# Swapping antibody side chains against an HTH cro/C1-type protein

An arginine at the end of a helix marked this site, touched by both chains of the starting antibody Fv. It belonged to the target, an HTH cro/C1-type domain-containing protein from Pseudomonadota.

Target sequence: MSGGNVYADIGVPDAEEMLLKAQLASRIADMIQGKGLTQSQAAELLGIPQPKLSLMLRGQFRGISEAKMLECLARLGRDVQIVIGPEHAGTGNIMVVQGGAL

Starting design: VH: EVQLVQSGAEVKKPGSSVKVSCKASGGNSFNYVVSWVRQAPGQGLEWMGGYFSFRGRANYAQKFQGRVTITADESTSTAYMELSSLRSEDTAVYYCAREHFIIVIDGGGRSPLEDYWGQGTLVTVSS VL: DIQMTQSPSSLSASVGDRVTITCRASQSIANSLNWYQQKPGKAPKLLIYDASILSSGVPSRFSGSGSGTDFTLTISSLQPEDFATYYCQQEFIARFTFGQGTKLEIK

Predicted complex (target, then binder):
């Protein structure tokens, strides 16, 4: 969870998308580790090629869509809730937060 | 261009711990890995663990799980490796190595890799 | 952890020779393999990543091939500065592993 965007700070193209992907990929990695899955077992469960999962787990996730990452979380047994927050003046934020009771 | 500068050589007694630092200067990247690799005299390279920046967490080789702690301080661009319960066989040169991928749009998800190594830190464990 | 086995353990060759060094992984690592060169008293230097891609500044006499479990580093025409120890390393899983090394001696 970050209030700032380190990708924007270093000039990465699509910085907002990259930050979201980093947050999703980090959660996916945590769940795989917490379930004690091997990389091969995780790739099978998630329905992605093991080489692609290898890249994601090493921080190379630009080539994996957000939609696919949300699907990965669901396949790992997590509910993913999309909550539209309060209206802002200006552009709103898109972020991943640790889910709890609403 | 990135330069990695490690803390100086240390002489330690068995049973103690050592903490080696690795400061990066020069360019910055969010998606990097800092590996800690040791080499005992006359021996090969042994990967101990690595800090994965996008997670803010370290992974450890099974051999070192429980004795090594790897951390990073992003505000000072410094990584640390602490090895506890030192034994004489832990006498080695300890390297930090930082690899990062240049982020480009290439459609395949693979980016060019750059790697950088520190100068090494000799840790001698003797009574 | 994935075991990496290099062959041979050591090798002597003359300037101008073609040299090959092999690396075998205990399971498929796709193409997630690096080759490093280390000279005495120095930190290792990346030669090749992703099995076959030369790192910046590496002479074209170095090449890498292979995928899956069997990988080869080739030096097409050995030079005096190529005396060193060579290591393969897998990065397929996020607990990396080095091979035991191959020491290359120049006759």
């Amino acid at each position: 969870m970050s209030g700032g965007n380190v990708y924007a700070d270093i000039g990465v193209p699509d910085a907002e998308e990259m930050l979201l992907k980093a947050q999703l990929a980090s959660r996916i990695a945590d769940m795989i580790q917490g379930k004690g899955l091997t990389q091969s077992q995780a790739a099978e469960l998630l329905g992605i090629p093991q080489p692609k999962l290898s890249l994601m787990l090493r921080g190379q996730f630009r080539g994996i869509s957000e939609a696919k990452m949300l699907e990965c979380l669901a396949r790992l047994g997590r509910d993913v809730q999309i909550v539209i927050g309060p209206e802002h003046a200006g552009t709103g934020n898109i972020m991943v937060v640790q889910g709890g009771a609403l | 261009e990135v330069q990695l500068v490690q803390s100086g050589a240390e002489v330690k007694k068995p049973g103690s711990s050592v903490k080696v630092s690795c400061k990066a200067s020069g360019g910055n990247s969010f998606n990097y890995v800092v590996s800690w690799v040791r080499q005992a005299p006359g021996q090969g390279l042994e990967w101990m663990g690595g800090y994965f920046s996008f997670r803010g967490r370290a992974n450890y080789a099974q051999k070192f799980q429980g004795r090594v702690t790897i951390t990073a301080d992003e505000s000072t661009s410094t990584a640390y490796m602490e090895l506890s319960s030192l034994r004489s066989e832990d006498t080695a040169v300890y390297y930090c190595a930082r690899e990062h991928f240049i982020i480009v749009i290439d459609g395949g998800g693979r980016s060019p890799l750059e790697d950088y190594w520190g100068q090494g830190t000799l840790v001698t464990v003797s009574s | 952890d994935i075991q990496m086995t290099q062959s041979p353990s050591s090798l002597s060759a003359s300037v101008g020779d073609r040299v090959t060094i092999t690396c075998r992984a205990s399971q498929s690592i796709a193409n997630s393999l690096n080759w490093y060169q280390q000279k005495p008293g120095k930190a290792p230097k990346l030669l090749i990543y992703d099995a076959s891609i030369l790192s910046s500044g590496v002479p074209s006499r170095f090449s890498g091939s292979g995928s899956g479990t069997d990988f080869t580093l080739t030096i097409s025409s050995l030079q005096p500065e190529d005396f060193a120890t060579y290591y393969c390393q897998q990065e397929f899983i996020a607990r990396f592993t080095f091979g035991q090394g191959t020491k290359l001696e120049i006759k």

All structures and effects on binding described here were computed by a structure prediction model, not measured at the bench. HC and LC mark the binder's heavy and light chains, each numbered sequentially; residues with neither label, like that arginine, Arg58, are the target's.

## HC phenylalanine 54 to leucine, HC phenylalanine 101 to asparagine

HC Phe54 nestled among Ala25, Ser26, Leu57, Arg58, Gly59 and Phe61, while HC Phe101 rested on Gln60. The mutant ranked far worse than the start. It could not be placed confidently, perhaps because the smaller side chains could not replace the rings' packing.

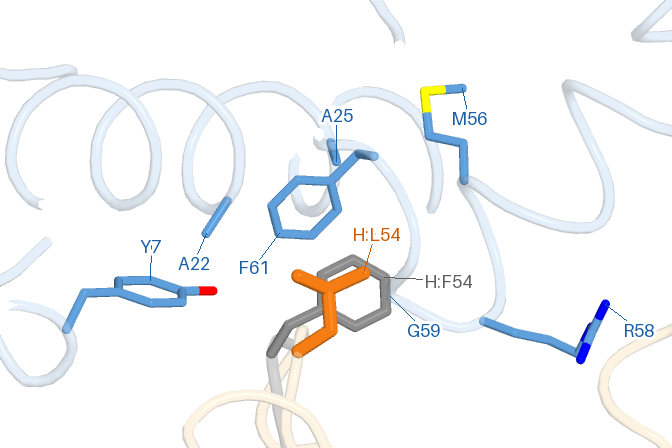
HC phenylalanine 54 to leucine, overlaid on the earlier pose near Ala25 and Phe61 (old side chain gray, new orange, target blue). Throughout, dashed lines are the polar contacts of just the one model drawn; the text counts only contacts that most of the models share.

## HC arginine 57 to lysine, HC arginine 110 to aspartate, LC phenylalanine 92 to aspartate

HC Arg57 paired with Asp30, HC Arg110 touched Leu55 near the like-charged Arg58, and LC Phe92 covered Gln50, Pro51 and Ser54. Predicted binding was essentially unchanged, so the start was retained. HC Lys57 kept the salt bridge, HC Asp110 made no stable contact, and LC Asp92 touched Gln39. Lost packing may have offset reduced repulsion.

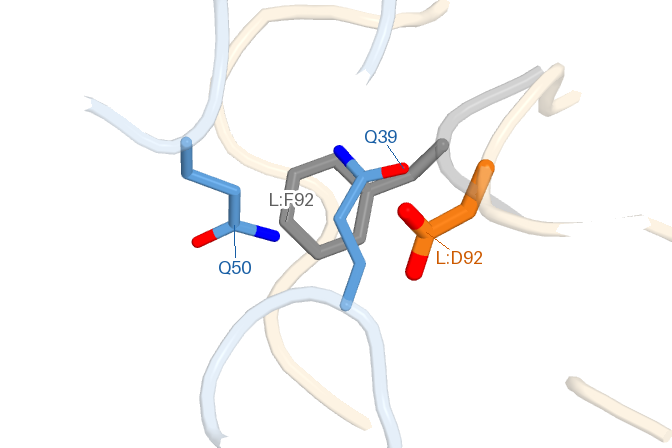
LC phenylalanine 92 to aspartate near Gln39 and Gln50, the old binder overlaid on the new pose.

## HC phenylalanine 101 to tyrosine, LC serine 32 to lysine, LC phenylalanine 92 to methionine

LC Ser32 grazed Ser54 and Arg58, while the two rings lay against Gln60 and around Pro51, respectively. This mutant scored far below the start. No reliable pose emerged; a lysine near Arg58 may have been repelled.

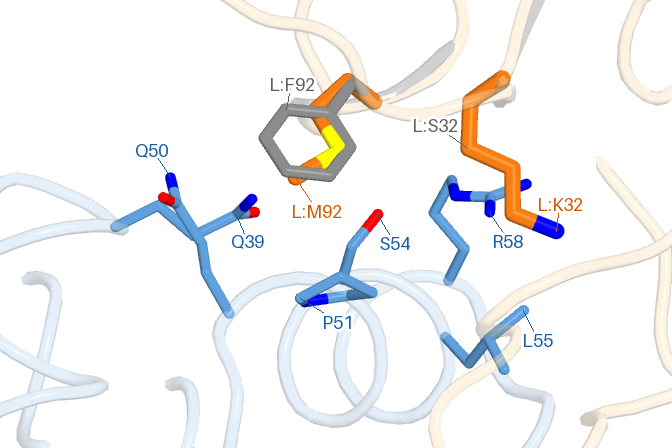
LC phenylalanine 92 to methionine and LC serine 32 to lysine, overlaid on the earlier pose near Pro51 and Arg58.

## HC arginine 57 to lysine, HC glycine 108 to proline, LC asparagine 31 to aspartate

Of these, only HC Arg57 had a steady partner, Asp30. Predicted binding improved, making this the running best. HC Lys57 preserved the salt bridge and the other two stayed clear, so contacts did not explain the gain. Proline may have stiffened its loop.

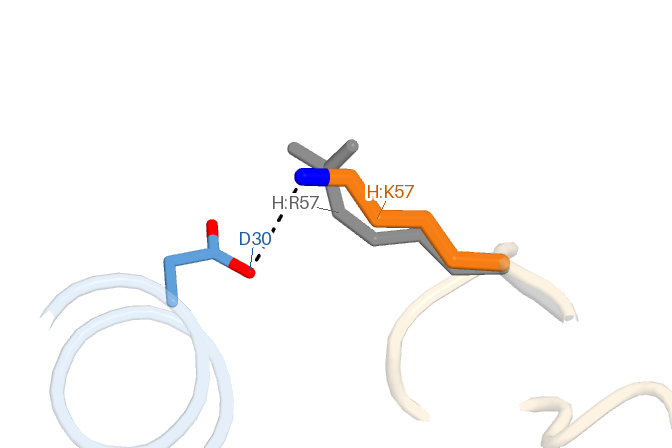
HC arginine 57 to lysine beside Asp30.

## HC phenylalanine 101 to tyrosine, HC isoleucine 103 to aspartate, LC phenylalanine 92 to aspartate

HC Phe101 leaned on Gln60, HC Ile103 brushed Arg62, and LC Phe92 still covered Gln50, Pro51 and Ser54. By the model, the mutant was more likely to bind, and all three swaps were kept.

HC Tyr101 hydrogen-bonded to Arg58, HC Asp103 formed a salt bridge with Arg62, and LC Asp92 hydrogen-bonded to Gln50 and Ser54. Polar partners probably suited this polar, positive patch. However, HC Tyr101 and LC Asp92 had each appeared in a discarded mutant, so the accompanying swaps seemed to matter.

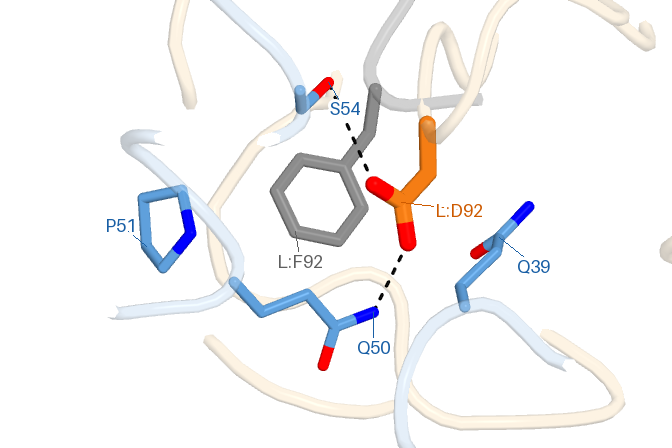
LC phenylalanine 92 to aspartate among Gln39, Gln50, Pro51 and Ser54.

## HC serine 111 to tyrosine, LC serine 28 to tyrosine, LC aspartate 92 to glutamine

HC Ser111 skimmed Gln60, and both LC residues hydrogen-bonded to Gln50, with LC Asp92 also bonding to Gln39 and Ser54. The mutant ranked worse than the running best. The tyrosines lay against Gln60 and Gln50, and LC Gln92 against Gln39, apparently a poor exchange for hydrogen bonds.

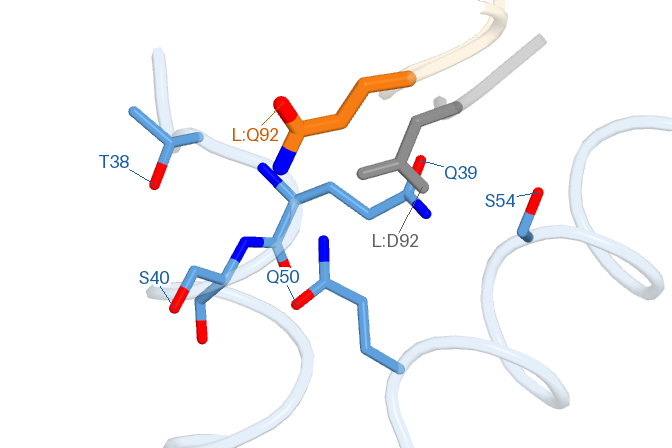
LC aspartate 92 to glutamine near Gln39, Gln50 and Ser54.

## HC arginine 55 to glycine, HC glycine 109 to valine, LC aspartate 92 to tyrosine

HC Arg55 lay across Ser26 and Ala29 and paired with Asp30, HC Gly109 had no lasting contact, and LC Asp92 held its hydrogen bonds. Predicted binding was sharply reduced. The pose became uncertain, plausibly because both chains gave up polar anchors.

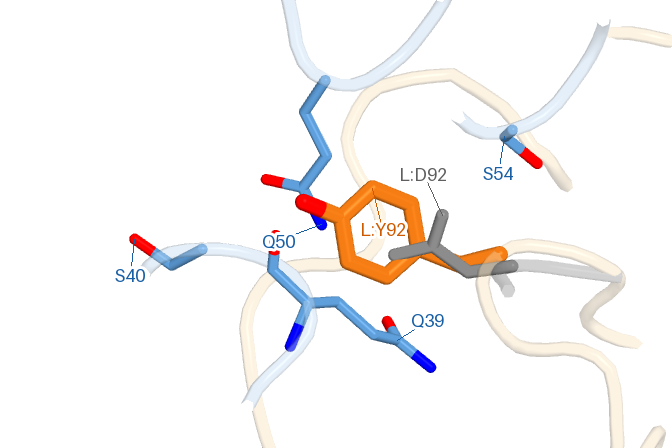
LC aspartate 92 to tyrosine, overlaid on the earlier pose near Gln39 and Gln50.

## HC asparagine 28 to aspartate, HC proline 112 to arginine, LC serine 55 to alanine

Only HC Asn28 reached the target, just grazing Ile10. The mutant scored above the running best and replaced it. None of the new residues made steady contact, but HC Arg55 gained a hydrogen bond to Ser26, LC Asp92 gained a backbone bond to Ser54, and LC Gln27 met Thr38. The benefit was probably indirect.

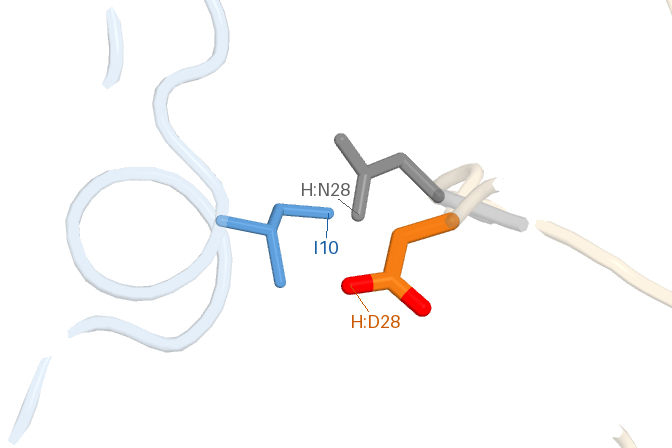
HC asparagine 28 to aspartate near Ile10.

## HC arginine 110 to asparagine, HC serine 111 to glycine

By now HC Arg110 had no stable partner, while HC Ser111 hydrogen-bonded to Gln60. These swaps were expected to reduce affinity and were dropped. Neither replacement held the target, and HC Tyr101 lost its bond to Arg58, suggesting a loosened loop.

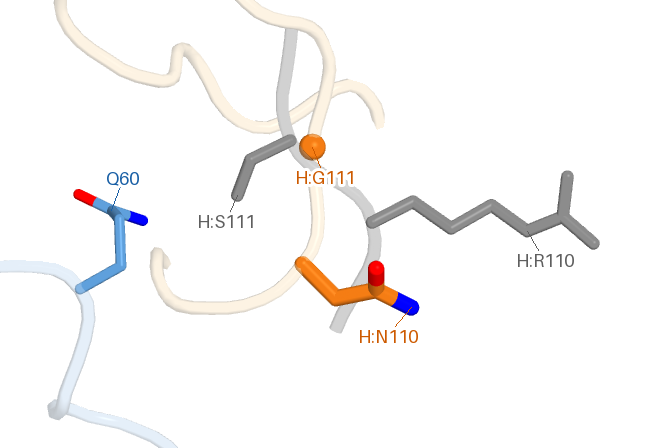
HC serine 111 to glycine and HC arginine 110 to asparagine near Gln60.

## HC phenylalanine 54 to threonine, HC glutamate 99 to phenylalanine, LC aspartate 92 to serine

HC Phe54 filled its pocket, HC Glu99 paired with Arg58, and LC Asp92 bonded to Gln39, Gln50 and Ser54. The model judged this mutant far less likely to bind. It found no dependable pose, perhaps because a packed ring and two engaged carboxylates disappeared together.

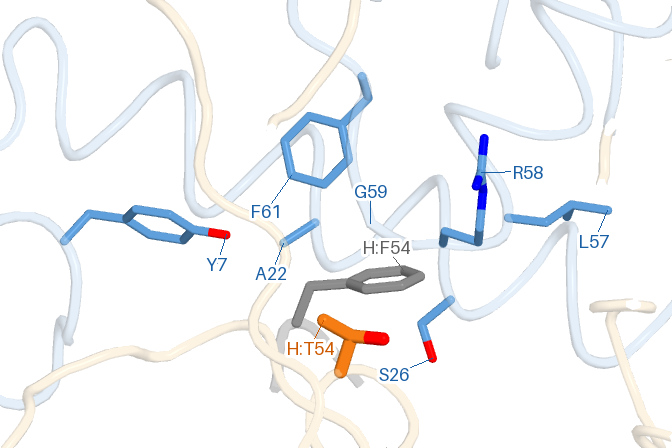
HC phenylalanine 54 to threonine near Ala22, Leu57 and Phe61.

## LC serine 28 to glutamate, LC glutamate 91 to aspartate

LC Ser28 made a backbone hydrogen bond with Gln50, and LC Glu91 a salt bridge with Arg58. The mutant ranked far worse. LC Asp91 kept its Arg58 contacts, whereas LC Glu28 lost Gln50 and merely brushed Ser40. Other contacts came and went, without clearly explaining so large a drop.

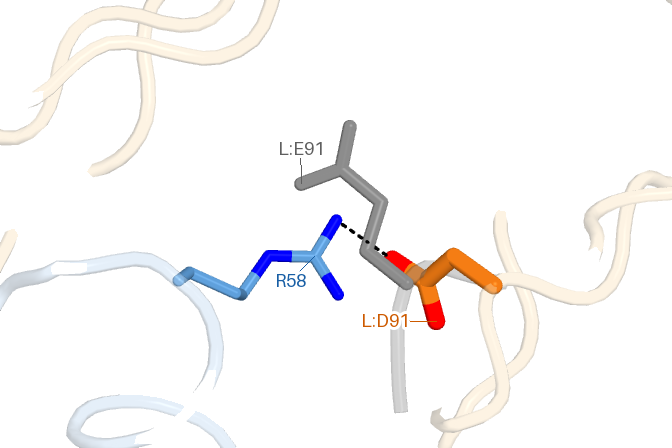
LC glutamate 91 to aspartate beside Arg58.

## HC asparagine 31 to methionine, HC phenylalanine 52 to glutamate, HC lysine 57 to arginine

HC Asn31 hydrogen-bonded to Tyr7 and the Gly59 backbone, HC Phe52 pressed against Arg58, and HC Lys57 paired with Asp30. Predicted binding fell steeply, with no trustworthy pose. Since arginine had already served at HC position 57, the other two swaps were likelier causes.

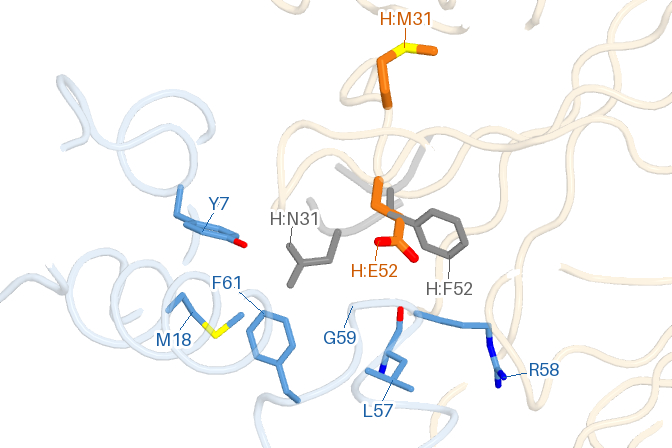
HC asparagine 31 to methionine and HC phenylalanine 52 to glutamate, overlaid on the earlier pose near Tyr7 and Arg58.

## HC serine 29 to tryptophan, LC serine 28 to tyrosine, LC aspartate 92 to serine

HC Ser29 lightly touched Ile10, and both LC residues bonded to Gln50. The mutant scored far below the running best. Its placement was uncertain; added bulk or disrupted hydrogen bonds could have been responsible.

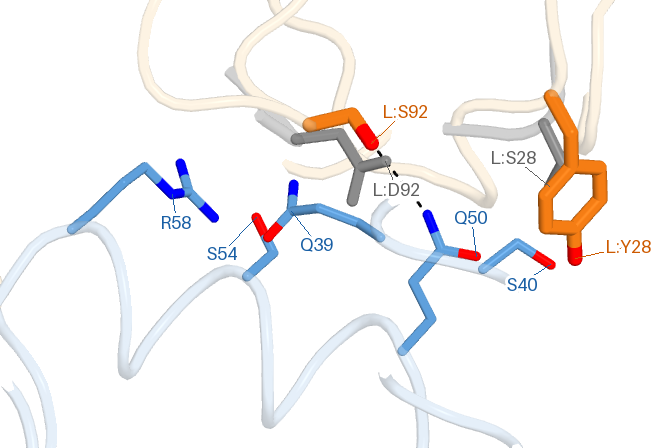
LC aspartate 92 to serine and LC serine 28 to tyrosine near Gln39 and Gln50.

## HC arginine 55 to asparagine, LC serine 28 to leucine, LC aspartate 92 to threonine

HC Arg55 held Ser26 and Asp30, while the LC pair shared Gln50. A large loss of affinity was predicted. No convincing complex emerged, possibly because neutral replacements could not sustain the two charged residues' interactions.

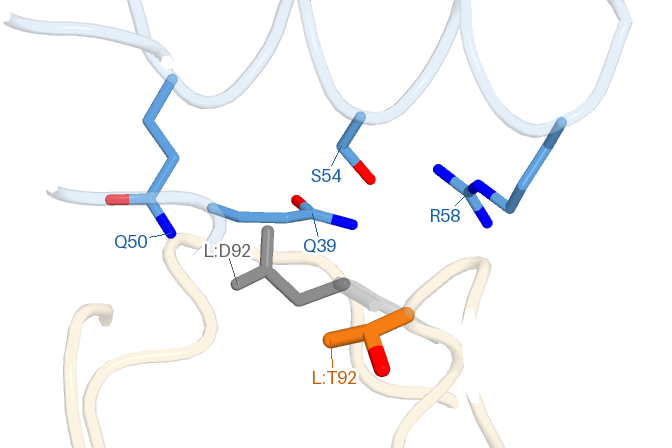
LC aspartate 92 to threonine near Gln39, Gln50 and Ser54.

## HC phenylalanine 54 to tyrosine, LC alanine 30 to glutamate, LC serine 32 to aspartate

HC Phe54 occupied its pocket, LC Ala30 touched Gln50 and Pro51, and LC Ser32 skimmed Ser54 and Arg58. The mutant ranked far worse. Yet HC Tyr54 kept the packing and bonded to the Leu57 backbone, and LC Asp32 paired with Arg58. LC Glu30 lacked the Pro51 contact, and hydrogen bonds vanished elsewhere. Those losses, or the cost of burying polar groups, may have outweighed the gains.

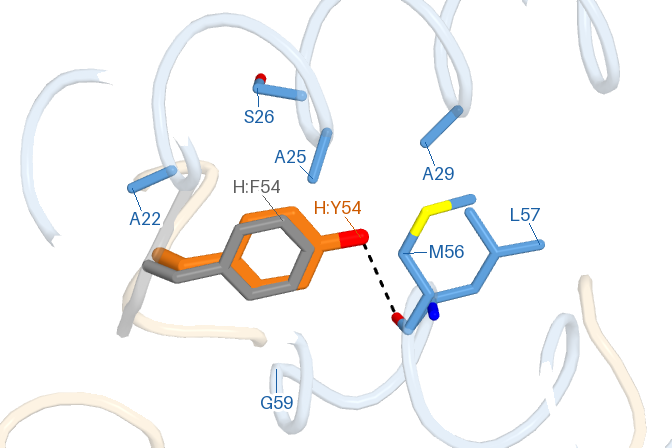
HC phenylalanine 54 to tyrosine among Ala22, Ala25, Ser26 and Leu57.

## HC serine 53 to glutamine, LC isoleucine 93 to aspartate

HC Ser53 had no steady contact, and LC Ile93 rested on Gln39. The swaps were expected to enhance affinity and were kept. HC Gln53 only grazed Val6 and Tyr7, and LC Asp93 scarcely reached Gln39, leaving the gain unexplained by contacts.

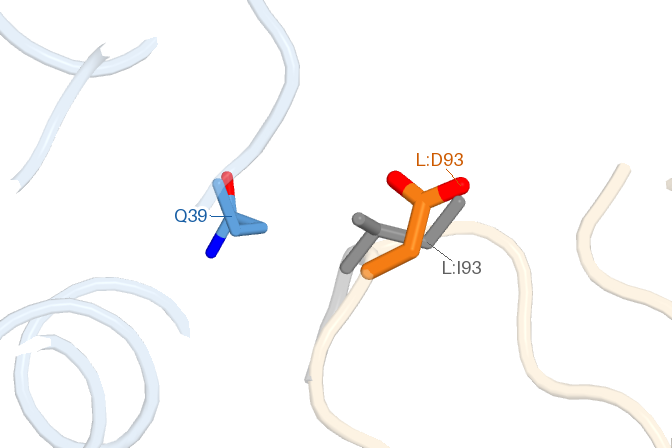
LC isoleucine 93 to aspartate beside Gln39.

## The resulting design

That last mutant was the overall best, ranking far better than the start, with a confidently predicted interface.

Final design: VH: EVQLVQSGAEVKKPGSSVKVSCKASGGDSFNYVVSWVRQAPGQGLEWMGGYFQFRGKANYAQKFQGRVTITADESTSTAYMELSSLRSEDTAVYYCAREHYIDVIDGPGRSRLEDYWGQGTLVTVSS VL: DIQMTQSPSSLSASVGDRVTITCRASQSIADSLNWYQQKPGKAPKLLIYDASILASGVPSRFSGSGSGTDFTLTISSLQPEDFATYYCQQEDDARFTFGQGTKLEIK

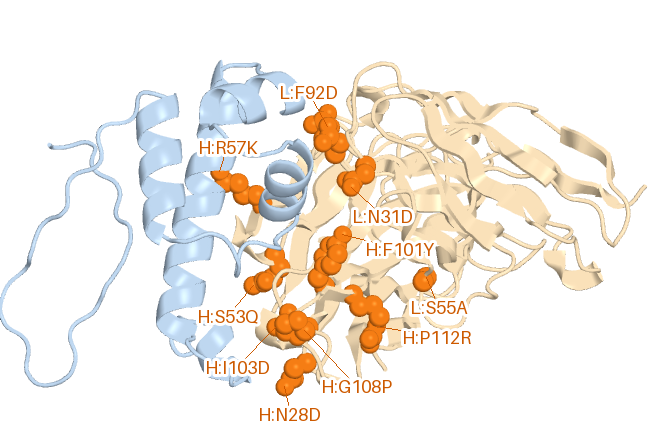
The final complex, with the target pale blue, the binder pale orange and side chains changed from the start as orange spheres.

## What the target wanted

The predictions favored surrounding Arg58 with rings (HC Phe52, HC Tyr101, LC Phe96) and acids (LC Asp50, LC Glu91), and seating phenylalanine at HC position 54 in the pocket beside Ala25 and Phe61. They favored matched charges: HC Arg55 and HC Lys57 against Asp30, and HC Asp103 against Arg62. Short polar side chains completed the interface, with HC Asn31 bonding to Tyr7, HC Ser111 to Gln60, and LC Asp92 to Gln50 and Ser54.

They disfavored mutants that replaced HC Phe54, HC Arg55, LC Ser28 or the established LC Asp92, or put lysine near Arg58. Because swaps always came in groups, these preferences remained inferences about any single position.